# A nanobody against the strands and helices of a UPF0102 protein

A tyrosine on a helix stands out among the aliphatic and polar side chains of this site on UPF0102 protein DD434_12625, from Bacteroidota. Nearby, a strand offers both hydrophobic side chains and exposed backbone.

Target sequence: MDTNVDFGQKGEKLALDYLIEKKYLILETNYRSGKNEVDIIAKNSGEIVFVEVKTRSTDIFCEPESAVTKEKQRAIIKVANSYILKNNINEEARFDIIAIIRNESETKINHIINAFSPMPY

Starting nanobody (VHH) sequence: EVQLVESGGRLVRTGGSLRLSCAASGSTFSIITIGWFRQAPGKEREVVALIIGGDGRLWHADFVKGRFTISRDNAKNTVYLQMNSLKPEDTAVYYCAALNGSDLLEYWGQGTQVTVSS

Modelled complex:
Amino acid sequence: MDTNVDFGQKGEKLALDYLIEKKYLILETNYRSGKNEVDIIAKNSGEIVFVEVKTRSTDIFCEPESAVTKEKQRAIIKVANSYILKNNINEEARFDIIAIIRNESETKINHIINAFSPMPY
Amino acid sequence: EVQLVESGGRLVRTGGSLRLSCAASGSTFSIITIGWFRQAPGKEREVVALIIGGDGRLWHADFVKGRFTISRDNAKNTVYLQMNSLKPEDTAVYYCAALNGSDLLEYWGQGTQVTVSS
């Protein structure tokens, strides 16, 4: 029987497997900078990609992409800036959401490329 | 500036076991992800197992799960692939590869041949 911790960990595992199958180069998982965390950091097509994974048992009540609040987006952007500076990265940054709907009857993966961007101003 | 040398590939019988080694040298402190890939004749190269990121999270492809285990000996700068319950379809050239976090470049070994006979 899956626990709530196992449910979330299985969703993150599914997202990781998905990205590897799509030929993404995985740099980090569960990367922390201060209090902030991003689920996956990867490289694809000359871009450094910061990925937030959201797993739900149903999509009835909200769209998967809306599950990442503006506050969470800002936290991910802070982690990304810290990572880029620490590693002297010159590649363009991309921010993705992988939304997973997982229940007894189905597993659906929705990869939302460029789900949000840092404010240019 | 990272060099990777694989060893341990050989001919083994179905059901047998084999341990591959990947010795890393050079600027190894910048390696953030390292692991094993394989390429069978006429097929695309595929990821077998990885050690990912600073916390060293292990990842194994589903087709080898329960049979292959990646591990690392940091004192020797060596990554291992323990291969158990080998099948003829595991026959391939096995490559060690590392992703350098500083320049985001891939570094590859020359490969070691694993052949599994029936």

All structures and outcomes here are computed, and none has been checked by experiment. Numbering is sequential along each chain and follows no antibody scheme. Every mutation is in the binder, and each mutant is compared with the parent sequence, meaning the best design so far.

## CDR1 and CDR2 along the strand and helix

Q: Binder Thr33, in CDR1, hydrogen-bonds to the backbone of target Ile26. Is Thr33Asn bad news for binding?

A: Yes, predicted binding suffers, and Thr33 stays. The mutant cannot be placed reliably on the target, so its contacts are unknown. Asparagine may hold its polar group too far out for that bond.

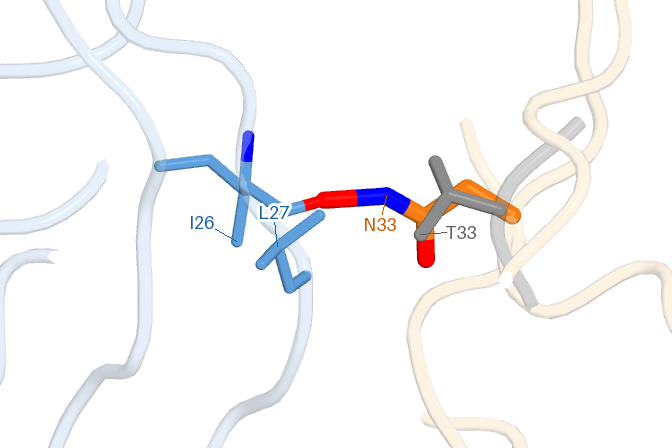
Thr33Asn beside target Ile26 and Leu27, with the old side chain gray, the new one orange and target residues blue. Each close-up shows one of several predicted models, with close polar atoms joined by dashes; the text goes by what most predictions agree on, which may be fewer bonds.

Q: Binder Trp59, in CDR2, rests on target Leu16 and Ile20 and hydrogen-bonds to Asp17. Is binding enhanced by Trp59Phe?

A: No, it is predicted to diminish, so Trp59 remains. No dependable bound arrangement emerges. Phenylalanine is aromatic but has no side-chain donor for target Asp17, a plausible cause.

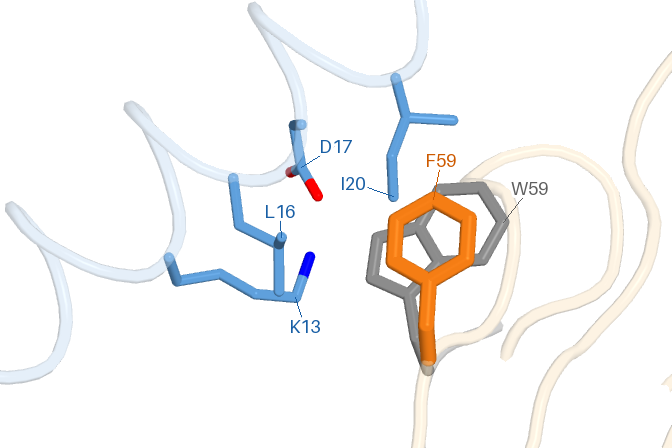
Trp59Phe laid onto the parent's pose, with target Lys13, Leu16, Asp17 and Ile20.

Q: Binder Ile52 nestles against target Leu16, Ile26 and Glu28. Can Ile52Asp be regarded as beneficial for engaging the target?

A: No, it is computed to be detrimental and is dropped. The mutant's placement is uncertain, but a carboxylate probably sits poorly between hydrophobic side chains and a glutamate.

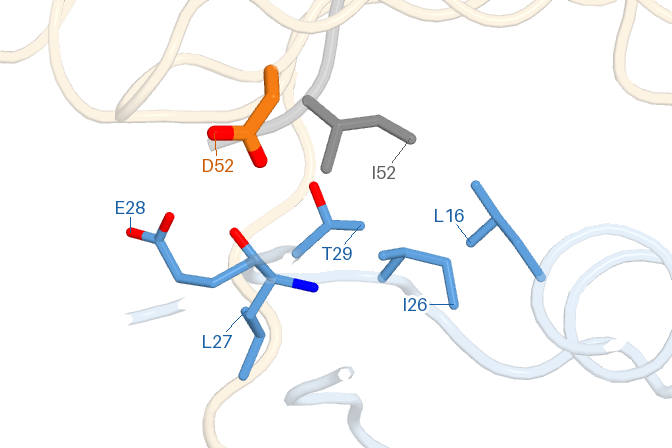
Ile52Asp laid onto the parent's pose, with target Leu16, Ile26, Leu27, Glu28 and Thr29.

Q: Binder Gly54 hydrogen-bonds through its backbone to target Glu28. With Gly54Arg, does the binder become less sticky?

A: No, it is predicted to become far stickier, and this mutant becomes the parent sequence. Arg54 keeps the backbone bond, adding a salt bridge to target Glu28 and a hydrogen bond to target Asn87. It likely helps to have a side chain that reaches these polar groups.

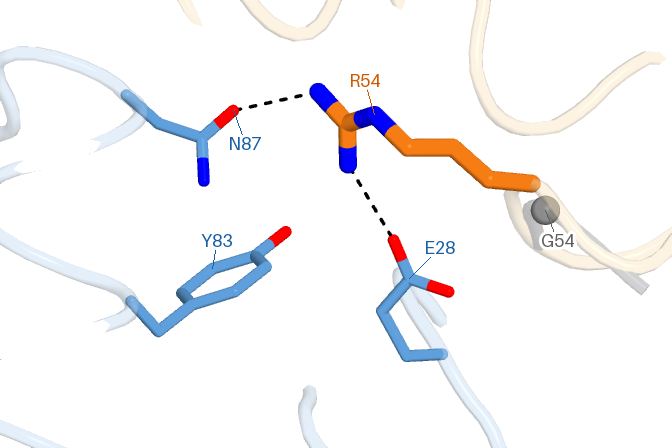
Gly54Arg with target Glu28, Tyr83 and Asn87.

Q: Binder Gly53 shares a backbone-to-backbone hydrogen bond with target Leu27. Will the target be bound less tightly after Gly53His?

A: Yes, far less tightly in the prediction, so Gly53 stays. There is no trustworthy pose to inspect, but backbones this close may leave no room for a histidine ring.

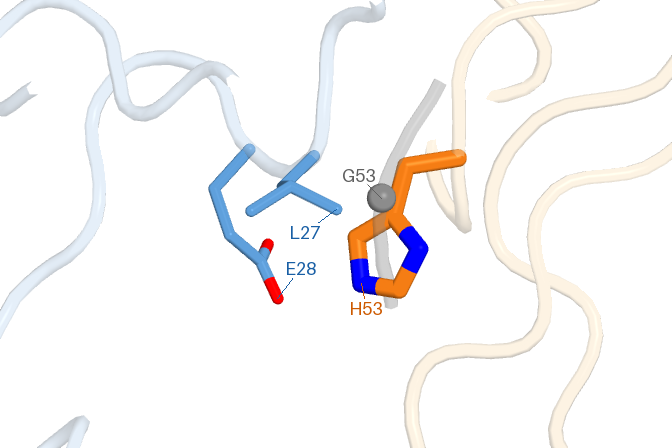
Gly53His with target Leu27 and Glu28.

Q: Binder Asp55 only grazes target Thr29. Following Asp55Asn, how does the binder compare with the parent sequence?

A: It is predicted to bind better, and the mutation is carried forward. Asn55 hydrogen-bonds to the backbone of target Thr29, perhaps because an amide can donate a hydrogen bond where a carboxylate cannot.

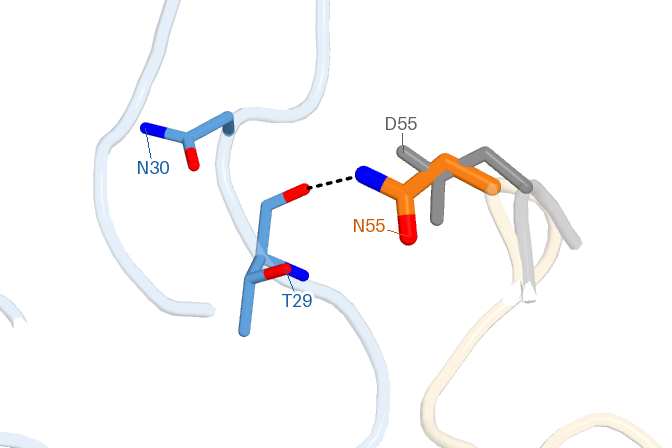
Asp55Asn with target Thr29 and Asn30.

Q: Binder Arg54 holds target Glu28 by a backbone hydrogen bond and a salt bridge, and also bonds to target Asn87. Is Arg54Lys bad news for binding?

A: Yes, modelled binding suffers, and Arg54 stays. Lysine keeps the backbone bond and lies against target Glu28, but makes neither polar side-chain contact. That loss may matter in this parent, even though the charge is preserved.

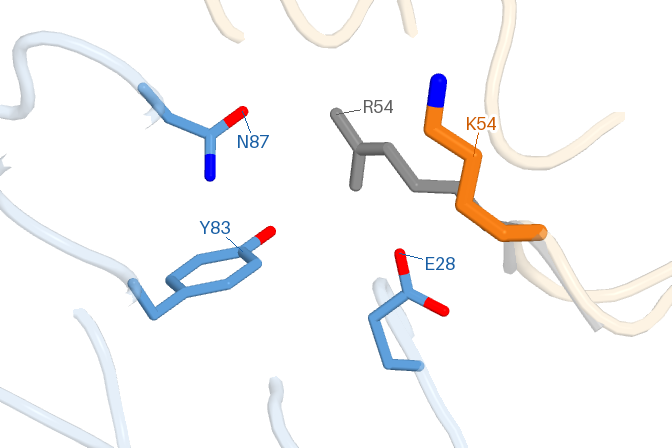
Arg54Lys with target Glu28, Tyr83 and Asn87.

Q: Arg54Ser shortens the same side chain that links target Glu28 and Asn87. Is binding enhanced?

A: No, predicted binding is essentially unaltered, and the parent keeps arginine. Serine retains the backbone bond and adds its own hydrogen bond to target Glu28, suggesting that a small polar group can stand in for the salt bridge.

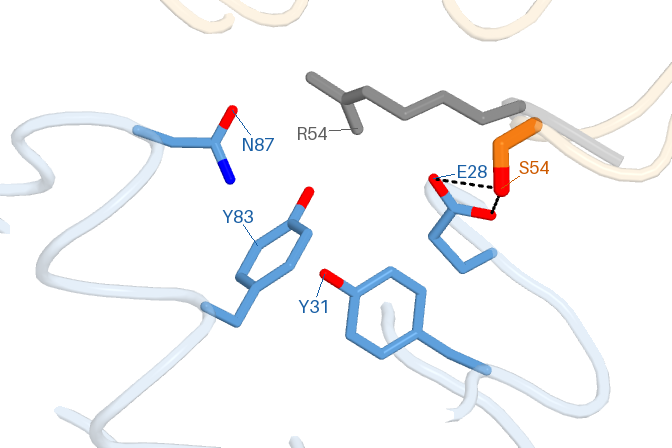
Arg54Ser with target Glu28, Tyr31, Tyr83 and Asn87.

## CDR3 and the helix-facing end of CDR2

Q: Binder Leu104, in CDR3, touches target Leu27, Lys43, Ile48 and Ile89, and its backbone hydrogen-bonds to that lysine. Can Leu104Val be regarded as beneficial?

A: No, it is predicted to be detrimental, so leucine remains. Valine touches target Lys43 and Glu91 but loses the backbone bond and the hydrophobic partners. It is probably too short to reach them.

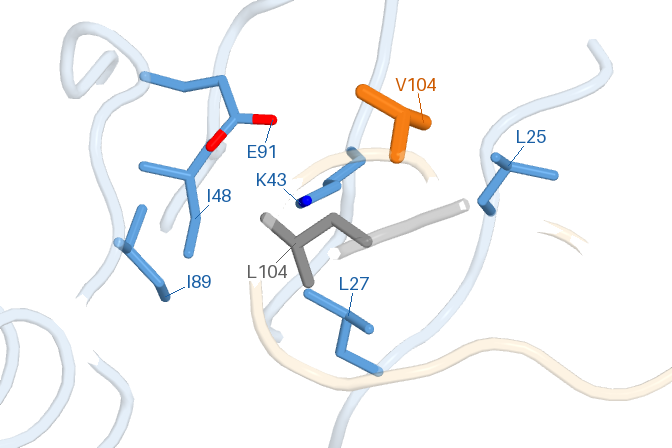
Leu104Val with target Leu25, Leu27, Lys43, Ile48, Ile89 and Glu91.

Q: Binder Trp59 covers target Leu16 and Ile20 while bonding to Asp17. With Trp59Tyr, does the binder become less sticky?

A: No, it is modelled as about equally sticky, and the parent is unchanged. Tyrosine lies across target Lys13, Leu16, Asp17 and Ile20 and keeps a hydrogen bond to the aspartate. Its hydroxyl appears to supply what phenylalanine lacks.

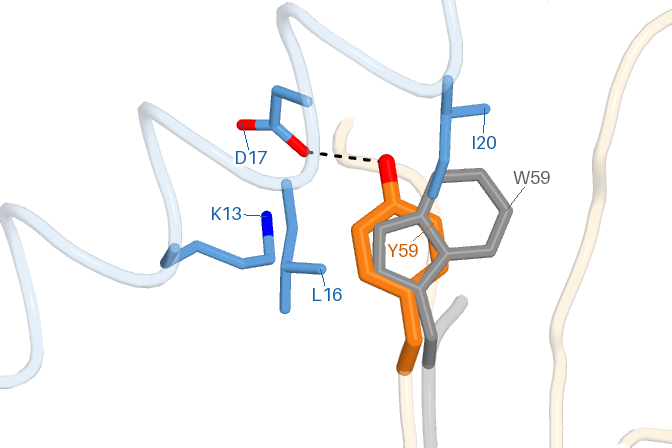
Trp59Tyr with target Lys13, Leu16, Asp17 and Ile20.

Q: Trp59Val puts a branched aliphatic group in place of that ring on target Leu16, Asp17 and Ile20. Will the target be bound less tightly?

A: Yes, much less tightly by prediction, and the mutant is set aside. Valine hardly reaches those residues, so it likely forfeits both the broad packing and the hydrogen bond.

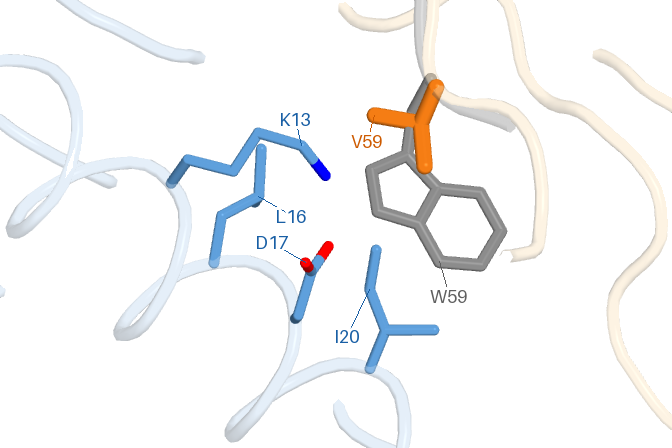
Trp59Val with target Lys13, Leu16, Asp17 and Ile20.

Q: Binder Leu99 sits against target Leu25 and Leu27. Following Leu99Lys, how does binding compare with that of the parent sequence?

A: It is predicted to be far worse, so Leu99 stays. Lysine keeps only the contact with target Leu25, and binder Leu104 loses its backbone bond to target Lys43. A charge on this hydrophobic patch may unsettle the wider loop.

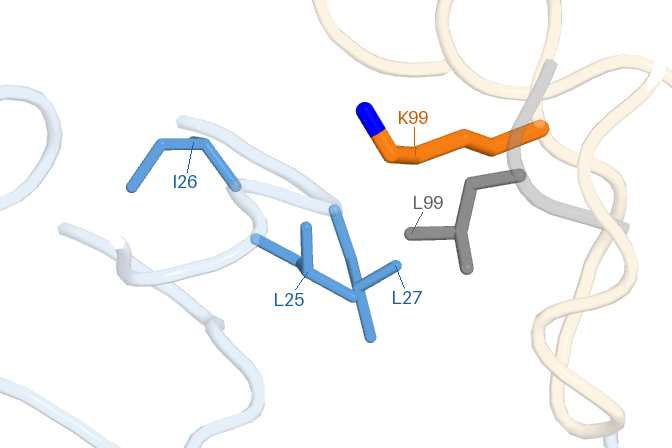
Leu99Lys with target Leu25, Ile26 and Leu27.

Q: Binder Gly101 just brushes target Asn87. Is Gly101Ile bad news for binding?

A: No, good news: predicted binding rises, and Ile101 joins the parent sequence. It presses against target Tyr83 and Asn87. Binder Ile32 also gains contact with target Glu28, and binder Leu104 with target Glu91. Isoleucine seems to fill space beside the helix that glycine leaves empty.

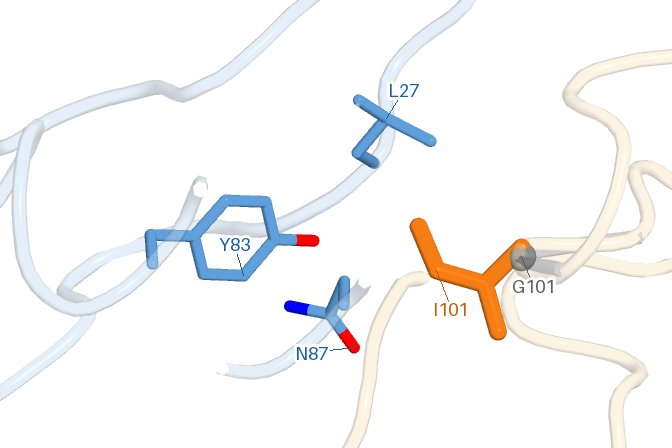
Gly101Ile with target Leu27, Tyr83 and Asn87.

## Across the CDR2 and CDR3 surfaces

Q: Binder Gly56 has no consistent contact with the target. Is binding enhanced by Gly56Ala?

A: No, computed binding is essentially unaltered, and glycine stays. Alanine finds no regular partner either, so its methyl group presumably lies clear of the interface.

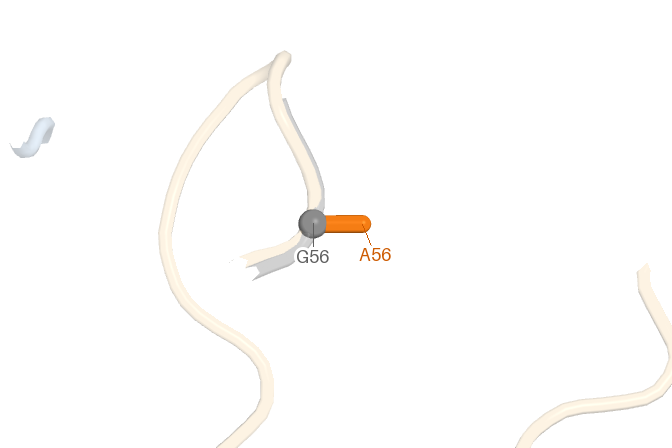
Gly56Ala, with no target residue near enough to be drawn.

Q: Binder Glu106 leans on target Leu25. Can Glu106Asn be regarded as beneficial?

A: No, it is predicted to be inconsequential and is not adopted. Asparagine touches the same leucine, which suggests that this contact does not depend on charge.

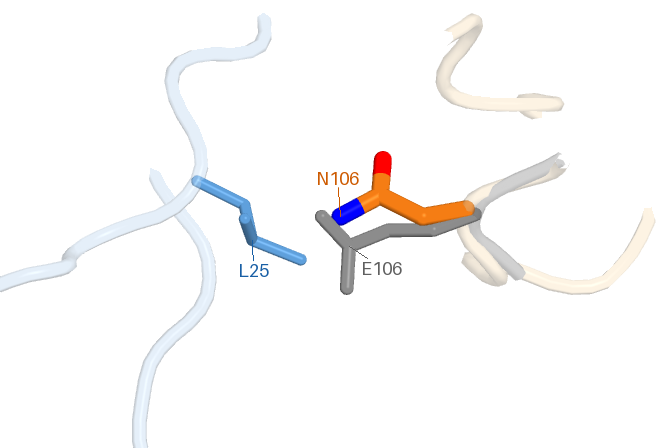
Glu106Asn with target Leu25.

Q: Binder Trp59 still meets target Leu16 and Ile20 and bonds to Asp17. With Trp59Arg, does the binder become less sticky?

A: Yes, it is expected to be less sticky, and tryptophan remains. Arginine forms a salt bridge with target Asp17, but loses the hydrophobic packing and brings its positive charge near target Lys13. Those costs apparently outweigh the new ion pair.

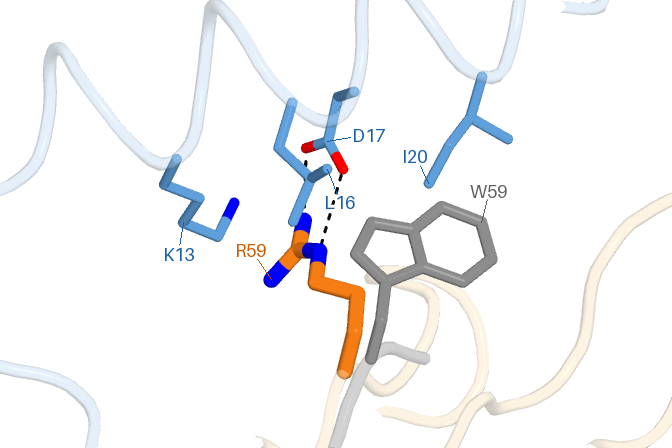
Trp59Arg with target Lys13, Leu16, Asp17 and Ile20.

Q: In the parent sequence that now carries Ile101, binder Arg54 still links target Glu28 and Asn87. Will the target be bound less tightly after Arg54Lys here?

A: No, about equally tightly in the prediction, and arginine is retained. Lysine keeps the backbone bond to target Glu28, lacks the salt bridge and sits near the like charge of target Lys86. These contacts do not explain why it is tolerated here but not in the earlier parent.

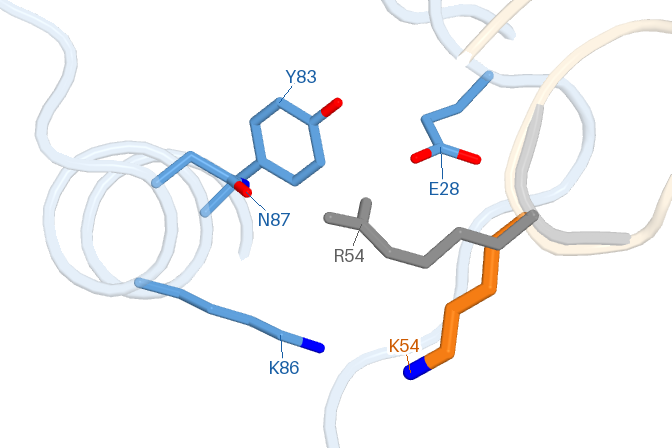
Arg54Lys with target Glu28, Tyr83, Lys86 and Asn87.

Q: Binder Asn100 has no lasting partner on the target. Following Asn100Leu, how does the binder compare with the parent sequence?

A: It is predicted to bind comparably, and Asn100 stays. Leucine makes no steady contact either, so the added hydrophobic surface probably has nothing to cover.

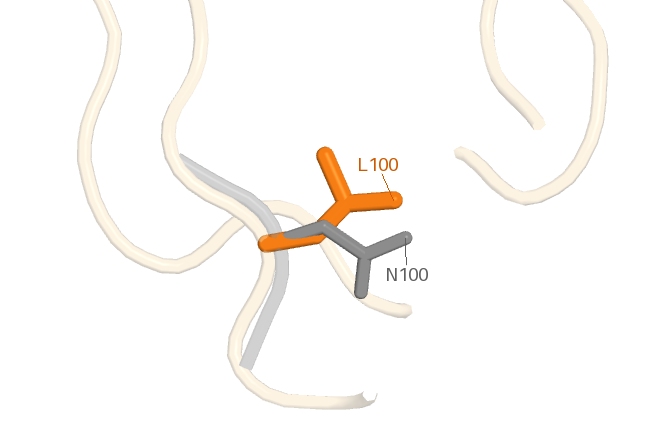
Asn100Leu, with no target residue close enough to show.

Q: Binder Leu99 spans target Leu25 and Leu27. Is Leu99Ile bad news for binding?

A: No, the prediction is neutral news, and the parent stands. Isoleucine reaches both target leucines, suggesting that hydrophobic character matters more here than where the side chain branches.

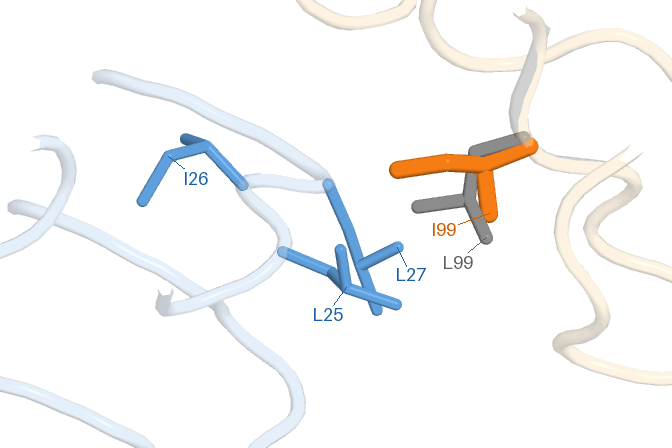
Leu99Ile with target Leu25, Ile26 and Leu27.

## The whole interface

The best design in the series is Gly54Arg+Asp55Asn+Gly101Ile. It is predicted to bind far better than the starting nanobody, and its interface is modelled with confidence.

Final sequence: EVQLVESGGRLVRTGGSLRLSCAASGSTFSIITIGWFRQAPGKEREVVALIIGRNGRLWHADFVKGRFTISRDNAKNTVYLQMNSLKPEDTAVYYCAALNISDLLEYWGQGTQVTVSS

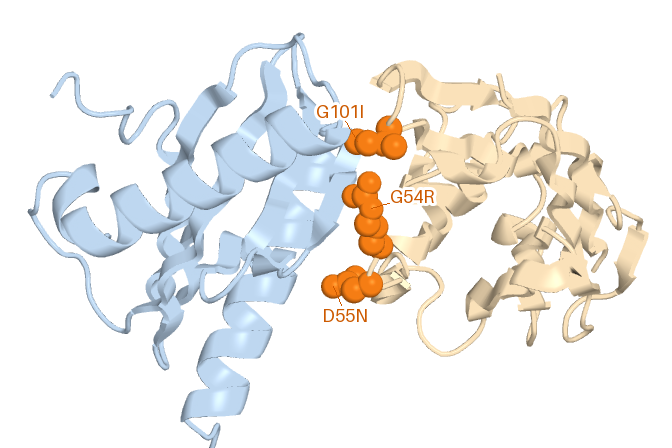
The final complex, with the target pale blue, the binder pale orange and the side chains that differ from the start as orange spheres.

The predictions favor a binder that hydrogen-bonds along the target's backbone: binder Thr33 to target Ile26, Gly53 to target Leu27, and Asn55 to target Thr29. At binder position 54 they favor a polar side chain that engages target Glu28. Arginine and serine do about equally well, while lysine gives mixed results.

Around these bonds, the predictions favor hydrophobic cover: binder Ile52 against target Leu16 and Ile26, leucine or isoleucine at 99 over target Leu25 and Leu27, Ile101 against target Tyr83, and Leu104 reaching target Leu27 and Ile89. Binder position 59 does best with an aromatic side chain that can also hydrogen-bond to target Asp17, either tryptophan or tyrosine. Binder positions 56, 100 and 106 tolerate the mutations tried.

In the binder, the predictions argue against aspartate at 52, lysine at 99, and arginine, valine or phenylalanine at 59. They also disfavor asparagine at 33, a bulky residue at 53 and a shorter side chain at 104.